Biochemist: The target is a DUF4130 domain-containing protein.

Target sequence: MLVFRYDKSFDGLLSALFDAYSMRAFPEALIGPGEPEPLFTERVHDVATDEAHAGRVWRGLERRLTARTRSMFVYAWHGEQPQGDLLMLRCLRRVFDEGGGVVADQADPDMKSLFQLALKVSHERERLKQFVRLQKAADGTYFAAVTPEHDALPLAVDYFTDRFADQRWLIYDRRRDCGYYYDGHTARCVTLEDDRGMIADKLADEWLAEDERQFQLLWKNYFRALAIPQRINERQQRRMMPRRYWKHLTEME

Starting minibinder sequence: MELSAEEAVEALFLGVDLAKRFERENGEPYDADKIFRRGFLVLEAYRRDGRLSEEEIYEIFRRS

Predicted complex (target, then binder):
Amino acid sequence: MLVFRYDKSFDGLLSALFDAYSMRAFPEALIGPGEPEPLFTERVHDVATDEAHAGRVWRGLERRLTARTRSMFVYAWHGEQPQGDLLMLRCLRRVFDEGGGVVADQADPDMKSLFQLALKVSHERERLKQFVRLQKAADGTYFAAVTPEHDALPLAVDYFTDRFADQRWLIYDRRRDCGYYYDGHTARCVTLEDDRGMIADKLADEWLAEDERQFQLLWKNYFRALAIPQRINERQQRRMMPRRYWKHLTEME
Amino acid sequence: MELSAEEAVEALFLGVDLAKRFERENGEPYDADKIFRRGFLVLEAYRRDGRLSEEEIYEIFRRS
């Protein structure tokens, strides 16, 4: 079995596809940093994430796919489905080998699965846009906590930035222990933790409370979490799709 | 009707657009397994009668 190890970033996945074509050998499995090798692994290829290689792959997709079809892959990436990255790699291979029309091949279980995953993520993004309720904290920042099944919050950040451009806000994904903080100019991914992570763990447990009044009390009691220097979660940041792929993102409407 | 690769992708995303409208109006998810087939039927109907309104297209999609 040929296995590729990559850093689980989107540029890393595109670099893996580049390597597979250069080597004329496609992986049967993808693993991340520190993940155990599958049973019967014969060779592990370590993919170096390379922005130039990823950029060449992406430009190849731009020649083969409409913006809307490329958005399908962006949405599917945020689905975080087990082995979804290998599914994407196989679908991208077909696009390069056969042309962009293959995305409509709904008899192919891989294309069907990718399309349905992208739809699920698109639905979750719409739910976030419709149902997030921002509440003003004591420091004047508007706050909401969410628990989306898919990593759809990054895909909705531009909507909140446009809609609430004149307000500071934080939307926090309790499932992934990260959020987006908008300071009035730029939204950035942040995490809430103390010096040893104990505050973030305690806040996560208390934020599982579904009572709105209890949630407000937790917010007021942990106002210090907003005063803690916002820390970037390196693992989550690696998973974030670079914003250069988002500039012309067409919604899956 | 024969579909080019481009027309097949058009049918897929036409189905996506109409499914999203269905979900807005009915408050429930549309059956994803039907999206391409229903989008294809709508594209075919529109090609037979290019004067179909958006509402007529939607009714064909809903009732297919």
């Amino acid at each position: 079995m040929l296995v590729f190890r990559y850093d689980k970033s989107f540029d890393g996945l595109l670099s893996a596809l580049f390597d597979a074509y250069s080597m004329r050998a496609f992986p049967e499995a993808l693993i991340g940093p520190g993940e155990p090798e599958p049973l019967f692994t014969e060779r592990v290829h370590d993919v170096a994430t390379d922005e130039a290689h990823a950029g060449r792959v992406w430009r190849g997709l731009e020649r083969r796919l409409t913006a809307r079809t490329r958005s399908m892959f962006v949405y599917a990436w945020h689905g975080e489905q087990p082995q979804g990255d290998l599914l994407m790699l196989r679908c991208l291979r077909r696009v390069f080998d056969e042309g962009g029309g293959v995305v409509a091949d709904q008899a192919d279980p891989d294309m069907k699965s990718l399309f349905q995953l992208a739809l699920k993520v698109s639905h979750e993004r719409e739910r976030l846009k419709q149902f997030v309720r921002l509440q003003k904290a004591a420091d004047g920042t508007y706050f909401a906590a969410v628990t989306p099944e898919h990593d759809a919050l990054p895909l909705a950040v531009d909507y909140f930035t446009d809609r609430f451009a004149d307000q500071r806000w934080l939307i926090y994904d309790r499932r992934r222990d990260c959020g987006y903080y908008y300071d009035g100019h730029t939204a950035r991914c942040v995490t809430l933790e103390d010096d040893r992570g104990m505050i973030a763990d305690k806040l996560a447990d208390e934020w599982l409370a579904e009572d709105e009044r209890q949630f407000q009390l937790l917010w007021k009691n942990y106002f210090r979490a907003l005063a803690i220097p916002q820390r970037i979660n390196e693992r989550q940041q690696r998973r974030m799709m670079p914003r250069r792929y988002w500039k012309h993102l067409t919604e899956m409407e | 009707m024969e579909l080019s690769a481009e027309e097949a992708v058009e049918a897929l995303f036409l189905g996506v657009d109409l499914a999203k409208r269905f979900e807005r109006e009915n408050g429930e998810p549309y059956d994803a397994d039907k999206i391409f087939r229903r989008g294809f039927l709508v594209l075919e109907a529109y090609r037979r009668d290019g004067r179909l309104s958006e509402e007529e297209i939607y009714e064909i999609f809903r009732r297919s």

All structures and binding effects here are computed predictions, not experimental measurements.

Binder D33, on helix 2, forms a salt bridge with target K112 and a hydrogen bond with Q116. How would you characterise the impact of D33Q on the bound state?

Structural biologist: It is predicted to be destabilised, with no reliable pose. Glutamine can hydrogen-bond, but losing the charge probably matters. The starting design remains the template, our best so far.

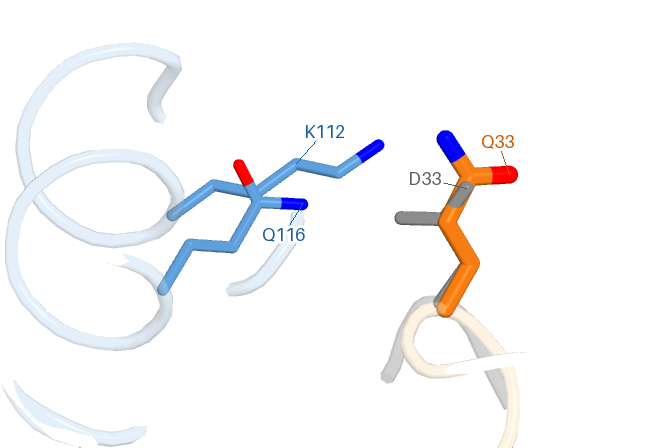
D33Q near target K112 and Q116, with the old side chain gray, the new one orange and target residues blue. These views use one predicted model apiece and draw its polar contacts as dashes; the text counts only contacts that most of the models share.

Biochemist: On binder helix 1, A8 grazes target A104, and D17 pairs with target R68. Binder K20 hydrogen-bonds to target S122 and the M252 backbone, resting against M252 and E253. How would binding shift with A8S, D17T and K20E?

Structural biologist: Predicted binding hardly shifts, so the template stays. The pose changes, though: binder S8 meets target F115, T17 has no steady partner, and E20 lies against target E126 and Q130. The new contacts may offset those lost.

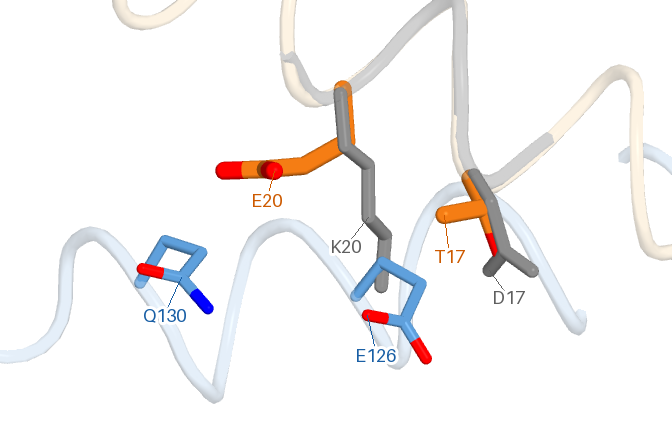
K20E and D17T with target E126 and Q130, the old binder overlaid on the new pose.

Biochemist: Binder A5, early in helix 1, just brushes target G101. In the model, does A5V tighten or loosen the complex?

Structural biologist: It loosens the modelled complex, leaving the binder's placement uncertain. Branched valine may be too bulky so near the target backbone.

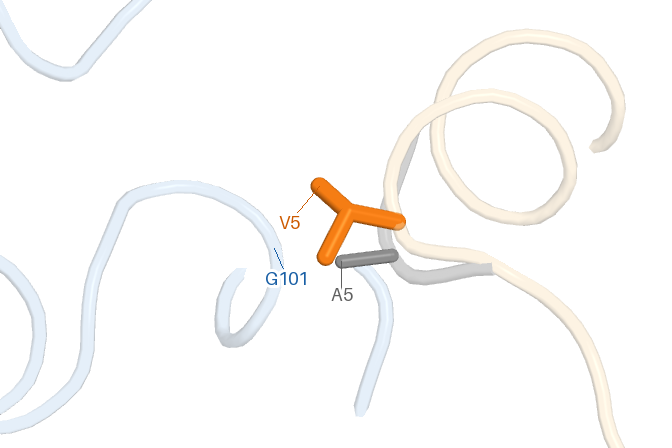
A5V beside target G101, overlaid on the template's pose.

Biochemist: With A5Y at that same spot, is binding tightened or loosened?

Structural biologist: Loosened, by the look of the prediction, and no convincing pose emerges. Like valine, tyrosine may need more room than this position offers.

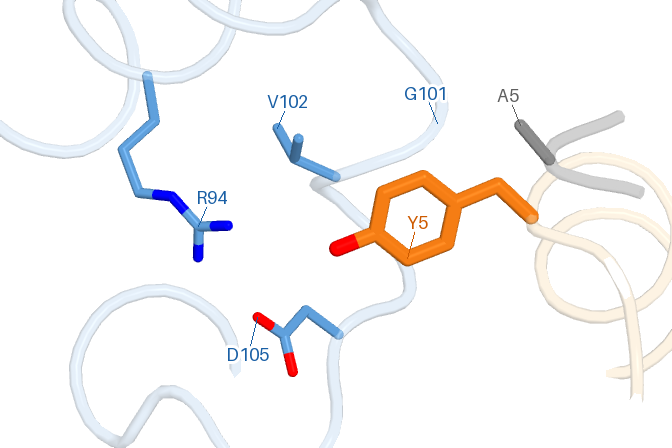
A5Y with target R94, G101, V102 and D105.

Biochemist: Back to binder D33, partner of target K112 and Q116. Would you estimate that D33I strengthens, weakens or preserves binding?

Structural biologist: Weakens, by the computed estimate, with no dependable pose. Both replacements remove the negative charge, suggesting that it helps this template.

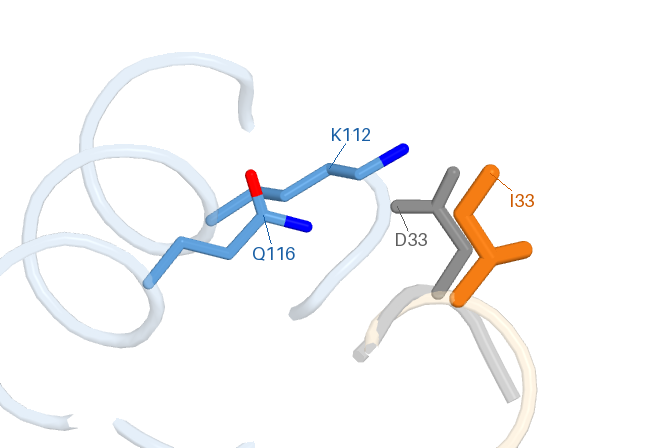
D33I near target K112 and Q116, overlaid on the template's pose.

Biochemist: Binder A8 grazes target A104, while L12, a turn along, sits against target Q106 and F115. What do A8M and L12Y do to the bound state?

Structural biologist: They are predicted to destabilise it, and the docking becomes unclear. Two larger side chains may crowd the interface, though neither can be blamed alone.

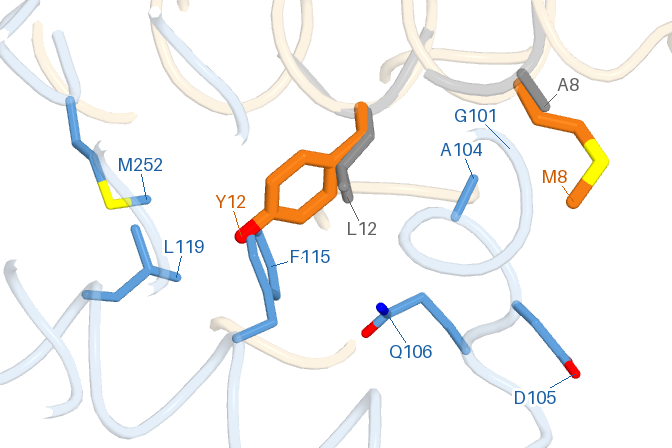
L12Y and A8M around target A104, Q106 and F115, overlaid on the template's pose.

Biochemist: Binder F13, on helix 1, rests on target R68 and T69. How would binding shift with F13L?

Structural biologist: It is expected to weaken, with no settled pose. Leucine is still hydrophobic, but probably cannot replace the ring's broad, flat surface.

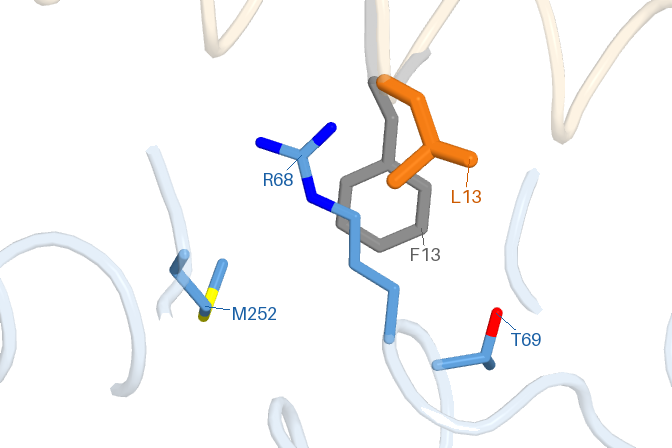
F13L near target R68 and T69, overlaid on the template's pose.

Biochemist: Binder E23, late in helix 1, leans on target H123 and hydrogen-bonds to it. Does E23K tighten or loosen the modelled complex?

Structural biologist: It loosens it, and the predicted placement is unreliable. A positive charge may be unwelcome beside a target helix bearing K120 and H123.

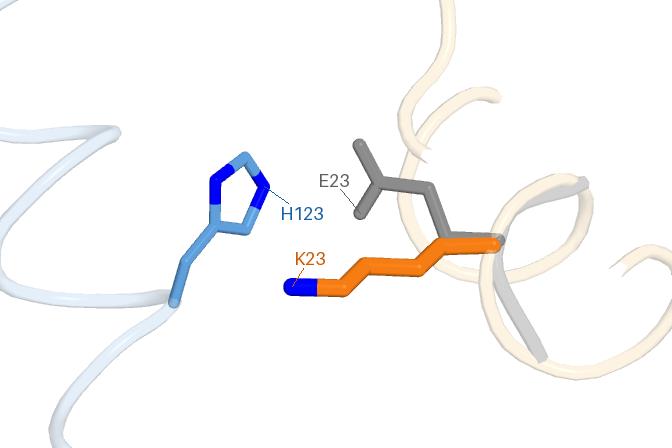
E23K beside target H123, overlaid on the template's pose.

Biochemist: Binder K20 reaches target S122, M252 and E253, and A32 on binder helix 2 touches target Q116. With K20L and A32R, is binding tightened or loosened?

Structural biologist: Loosened, the prediction suggests, without a clear pose. Leucine cannot make lysine's hydrogen bonds, and arginine may crowd the target; either could be responsible.

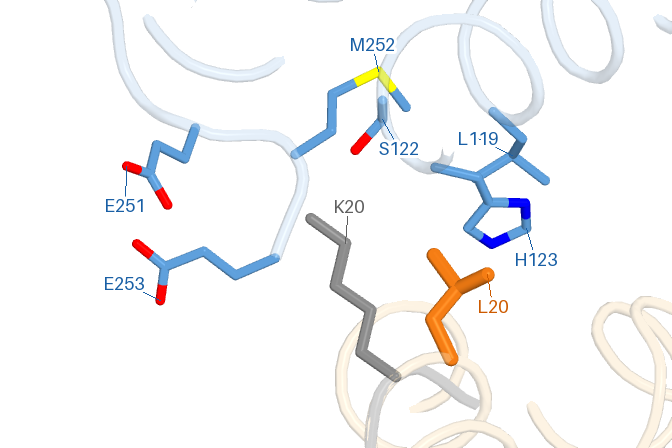
K20L near target S122, M252 and E253, overlaid on the template's pose.

Biochemist: Binder F13 contacts target R68 and T69, and binder V16 contacts target F115 and L119. What is your best estimate for F13D with V16Y?

Structural biologist: Predicted binding weakens, and no pose is trustworthy. Plausibly aspartate sacrifices the ring's packing, or tyrosine overfills valine's space. The template is still the starting design.

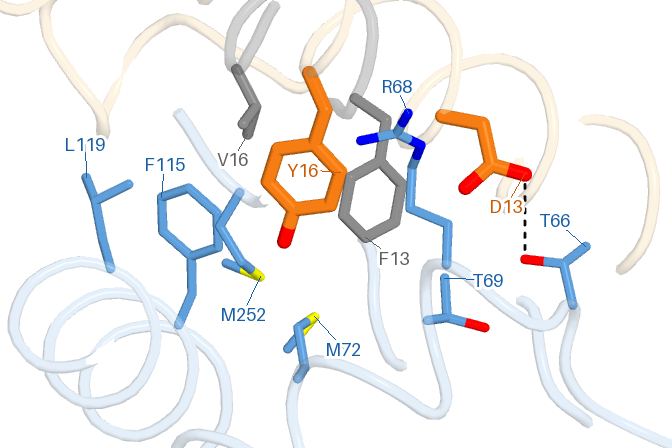
V16Y and F13D with target R68, T69, F115 and L119.

Biochemist: Binder L12 touches target Q106 and F115, D17 pairs with target R68, and E23 bonds to target H123. How do L12I, D17E and E23L affect the bound state?

Structural biologist: It is greatly stabilised in the prediction, and this variant becomes the template. Binder I12 nestles against target A104 and F115, while E17 and L23 have no steady partners. Binder F13 gains target F115, and binder loop residue Y30 rests on target L119, hydrogen-bonding to its backbone. Binder V16 loses target L119, I35 loses target F115, and D33 loses its salt bridge to target K112. Better hydrophobic seating may outweigh the losses, but no single substitution can take the credit.

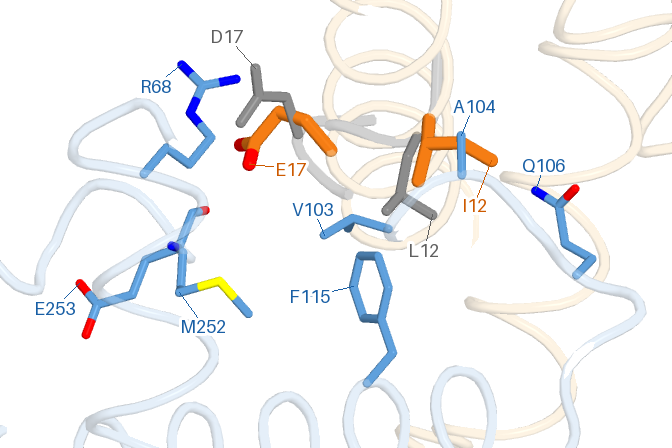
L12I and D17E with target R68, A104, Q106 and F115.

Biochemist: Binder A5 still skims target G101. How would binding shift with A5E?

Structural biologist: It is predicted to weaken sharply, with no reliable placement. Valine, tyrosine and glutamate differ chemically but all exceed alanine in size, which points to limited room.

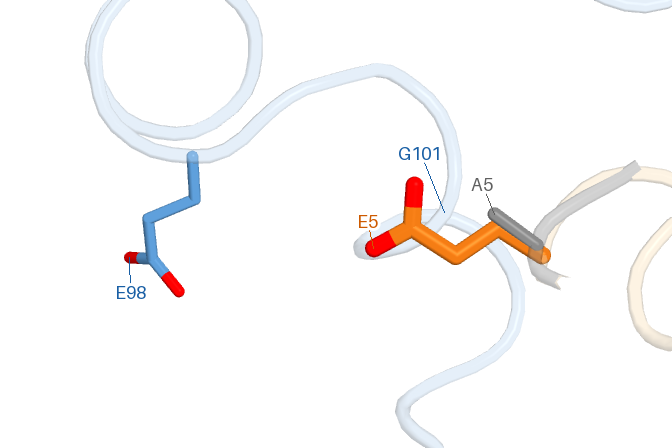
A5E near target E98 and G101, overlaid on the template's pose.

Biochemist: Binder I12 lies against target A104 and F115. In the model, does I12V tighten or loosen the complex?

Structural biologist: It tightens the modelled complex and is carried forward. Valine keeps the same partners, so the contacts don't explain the gain; the smaller side chain may simply fit more comfortably.

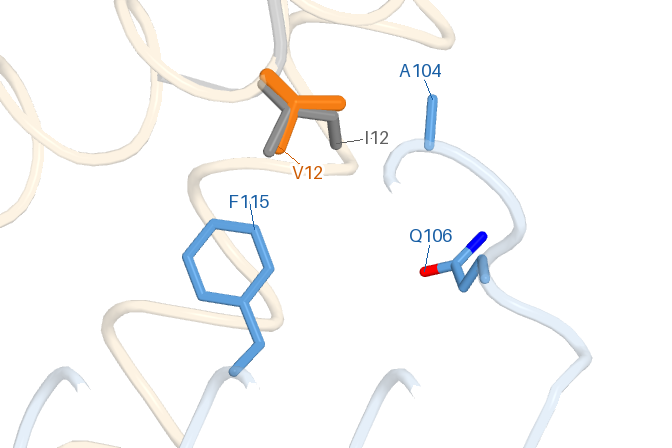
I12V with target A104, Q106 and F115.

Biochemist: Binder V12 meets target A104 and F115, K20 holds the target's M252 backbone and touches E253, and F36 on binder helix 2 covers target K112, F115 and Q116. With V12E, K20R and F36S, is binding tightened or loosened?

Structural biologist: Greatly loosened, judging by the prediction, and the pose is unresolved. Burying a charge and removing a ring could both spoil packing around target F115. Arginine's share is unknown.

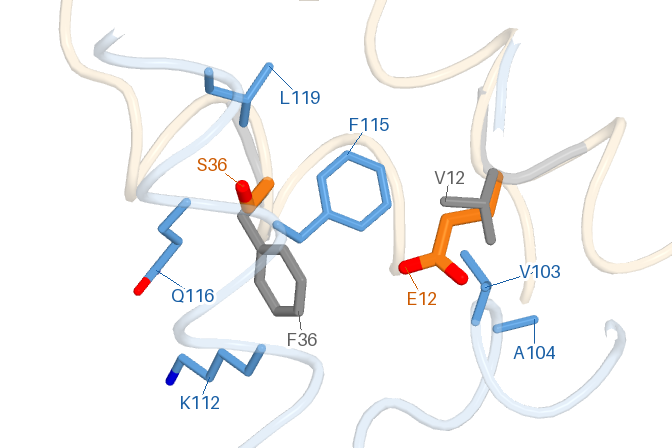
F36S and V12E around target A104, K112, F115 and Q116, overlaid on the template's pose.

Biochemist: Binder F36 has those same partners, and E44, also on helix 2, hydrogen-bonds to target Q106. Would F36Y with E44D strengthen, weaken or preserve binding?

Structural biologist: Strengthen, by the computed estimate, and both enter the template. Binder Y36 keeps the ring's contacts, while the shorter D44 only grazes target Q106. Binder V9 gains target V103, and A32 gains target Q116. A subtle resettling may explain it, but neither substitution is tried alone.

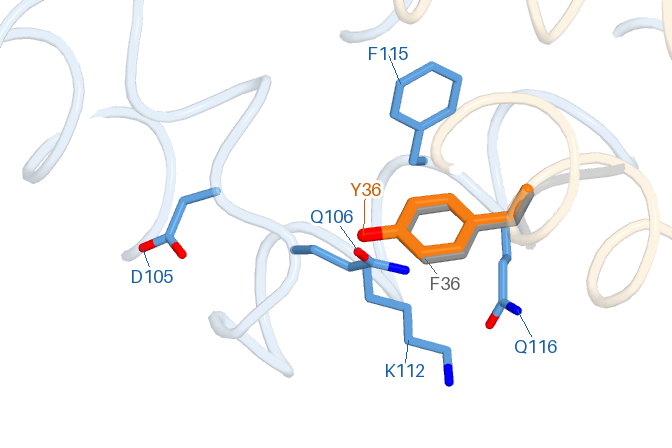
F36Y with target K112, F115 and Q116.

Biochemist: On helix 1, binder V9 sits against target G101 and V103, and K20 still engages target M252 and E253. How would you characterise the bound state with V9F and K20I?

Structural biologist: Strongly destabilised in the model, with no credible pose, so the template stays. Phenylalanine may be too large there, and isoleucine cannot make lysine's hydrogen bond to the target backbone.

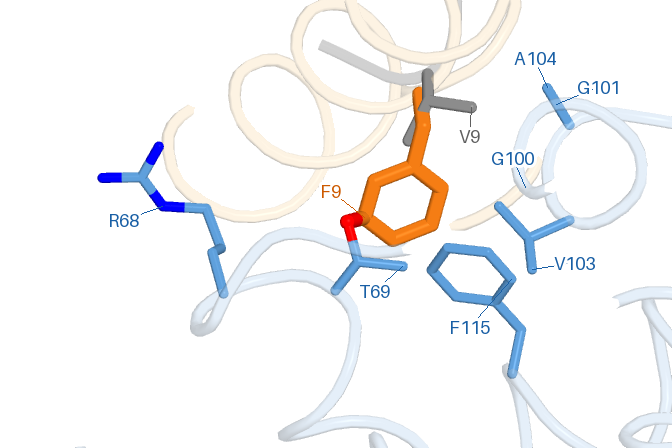
V9F with target G101, V103 and A104.

Biochemist: Which design comes out best overall?

Structural biologist: The one carrying L12V, D17E, E23L, F36Y and E44D. It is predicted to bind far better than the start, with a confidently modelled interface.

Final sequence: MELSAEEAVEAVFLGVELAKRFLRENGEPYDADKIYRRGFLVLDAYRRDGRLSEEEIYEIFRRS

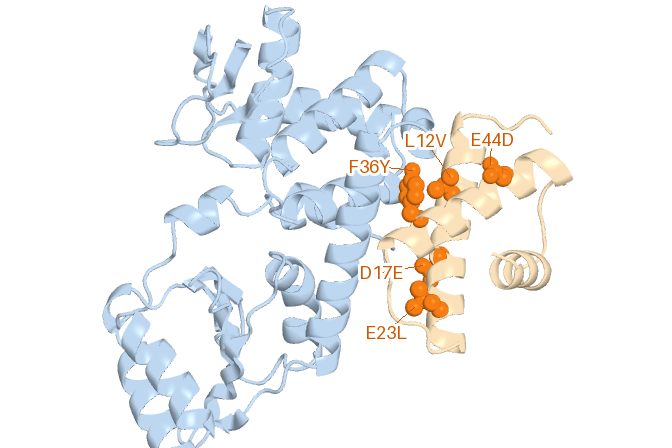
The final complex, with the target pale blue, the binder pale orange and side chains that differ from the start as orange spheres.

Biochemist: So what does this target want from a binder?

Structural biologist: The predictions favor hydrophobic packing around target F115 and L119. Binder helix 1 supplies compact valines at 9, 12 and 16, plus aromatic F13 against target R68, T69, M72 and F115. Binder Y30, A32 and I35 gather around target L119, the Y36 ring covers target K112, F115 and Q116, and binder F40 meets target A104 and Q106. Hydrogen bonds run from binder K20 and Y30 to the target backbone, and from binder D33 to target Q116.

They disfavor enlarging binder A5, removing the ring at 13, neutralising D33 or placing lysine at 23. Less certainly, since these come from combined substitutions, they discourage large rings at 9, 12 and 16, charge at 12, a hydrophobic residue at 20 and a small polar one at 36.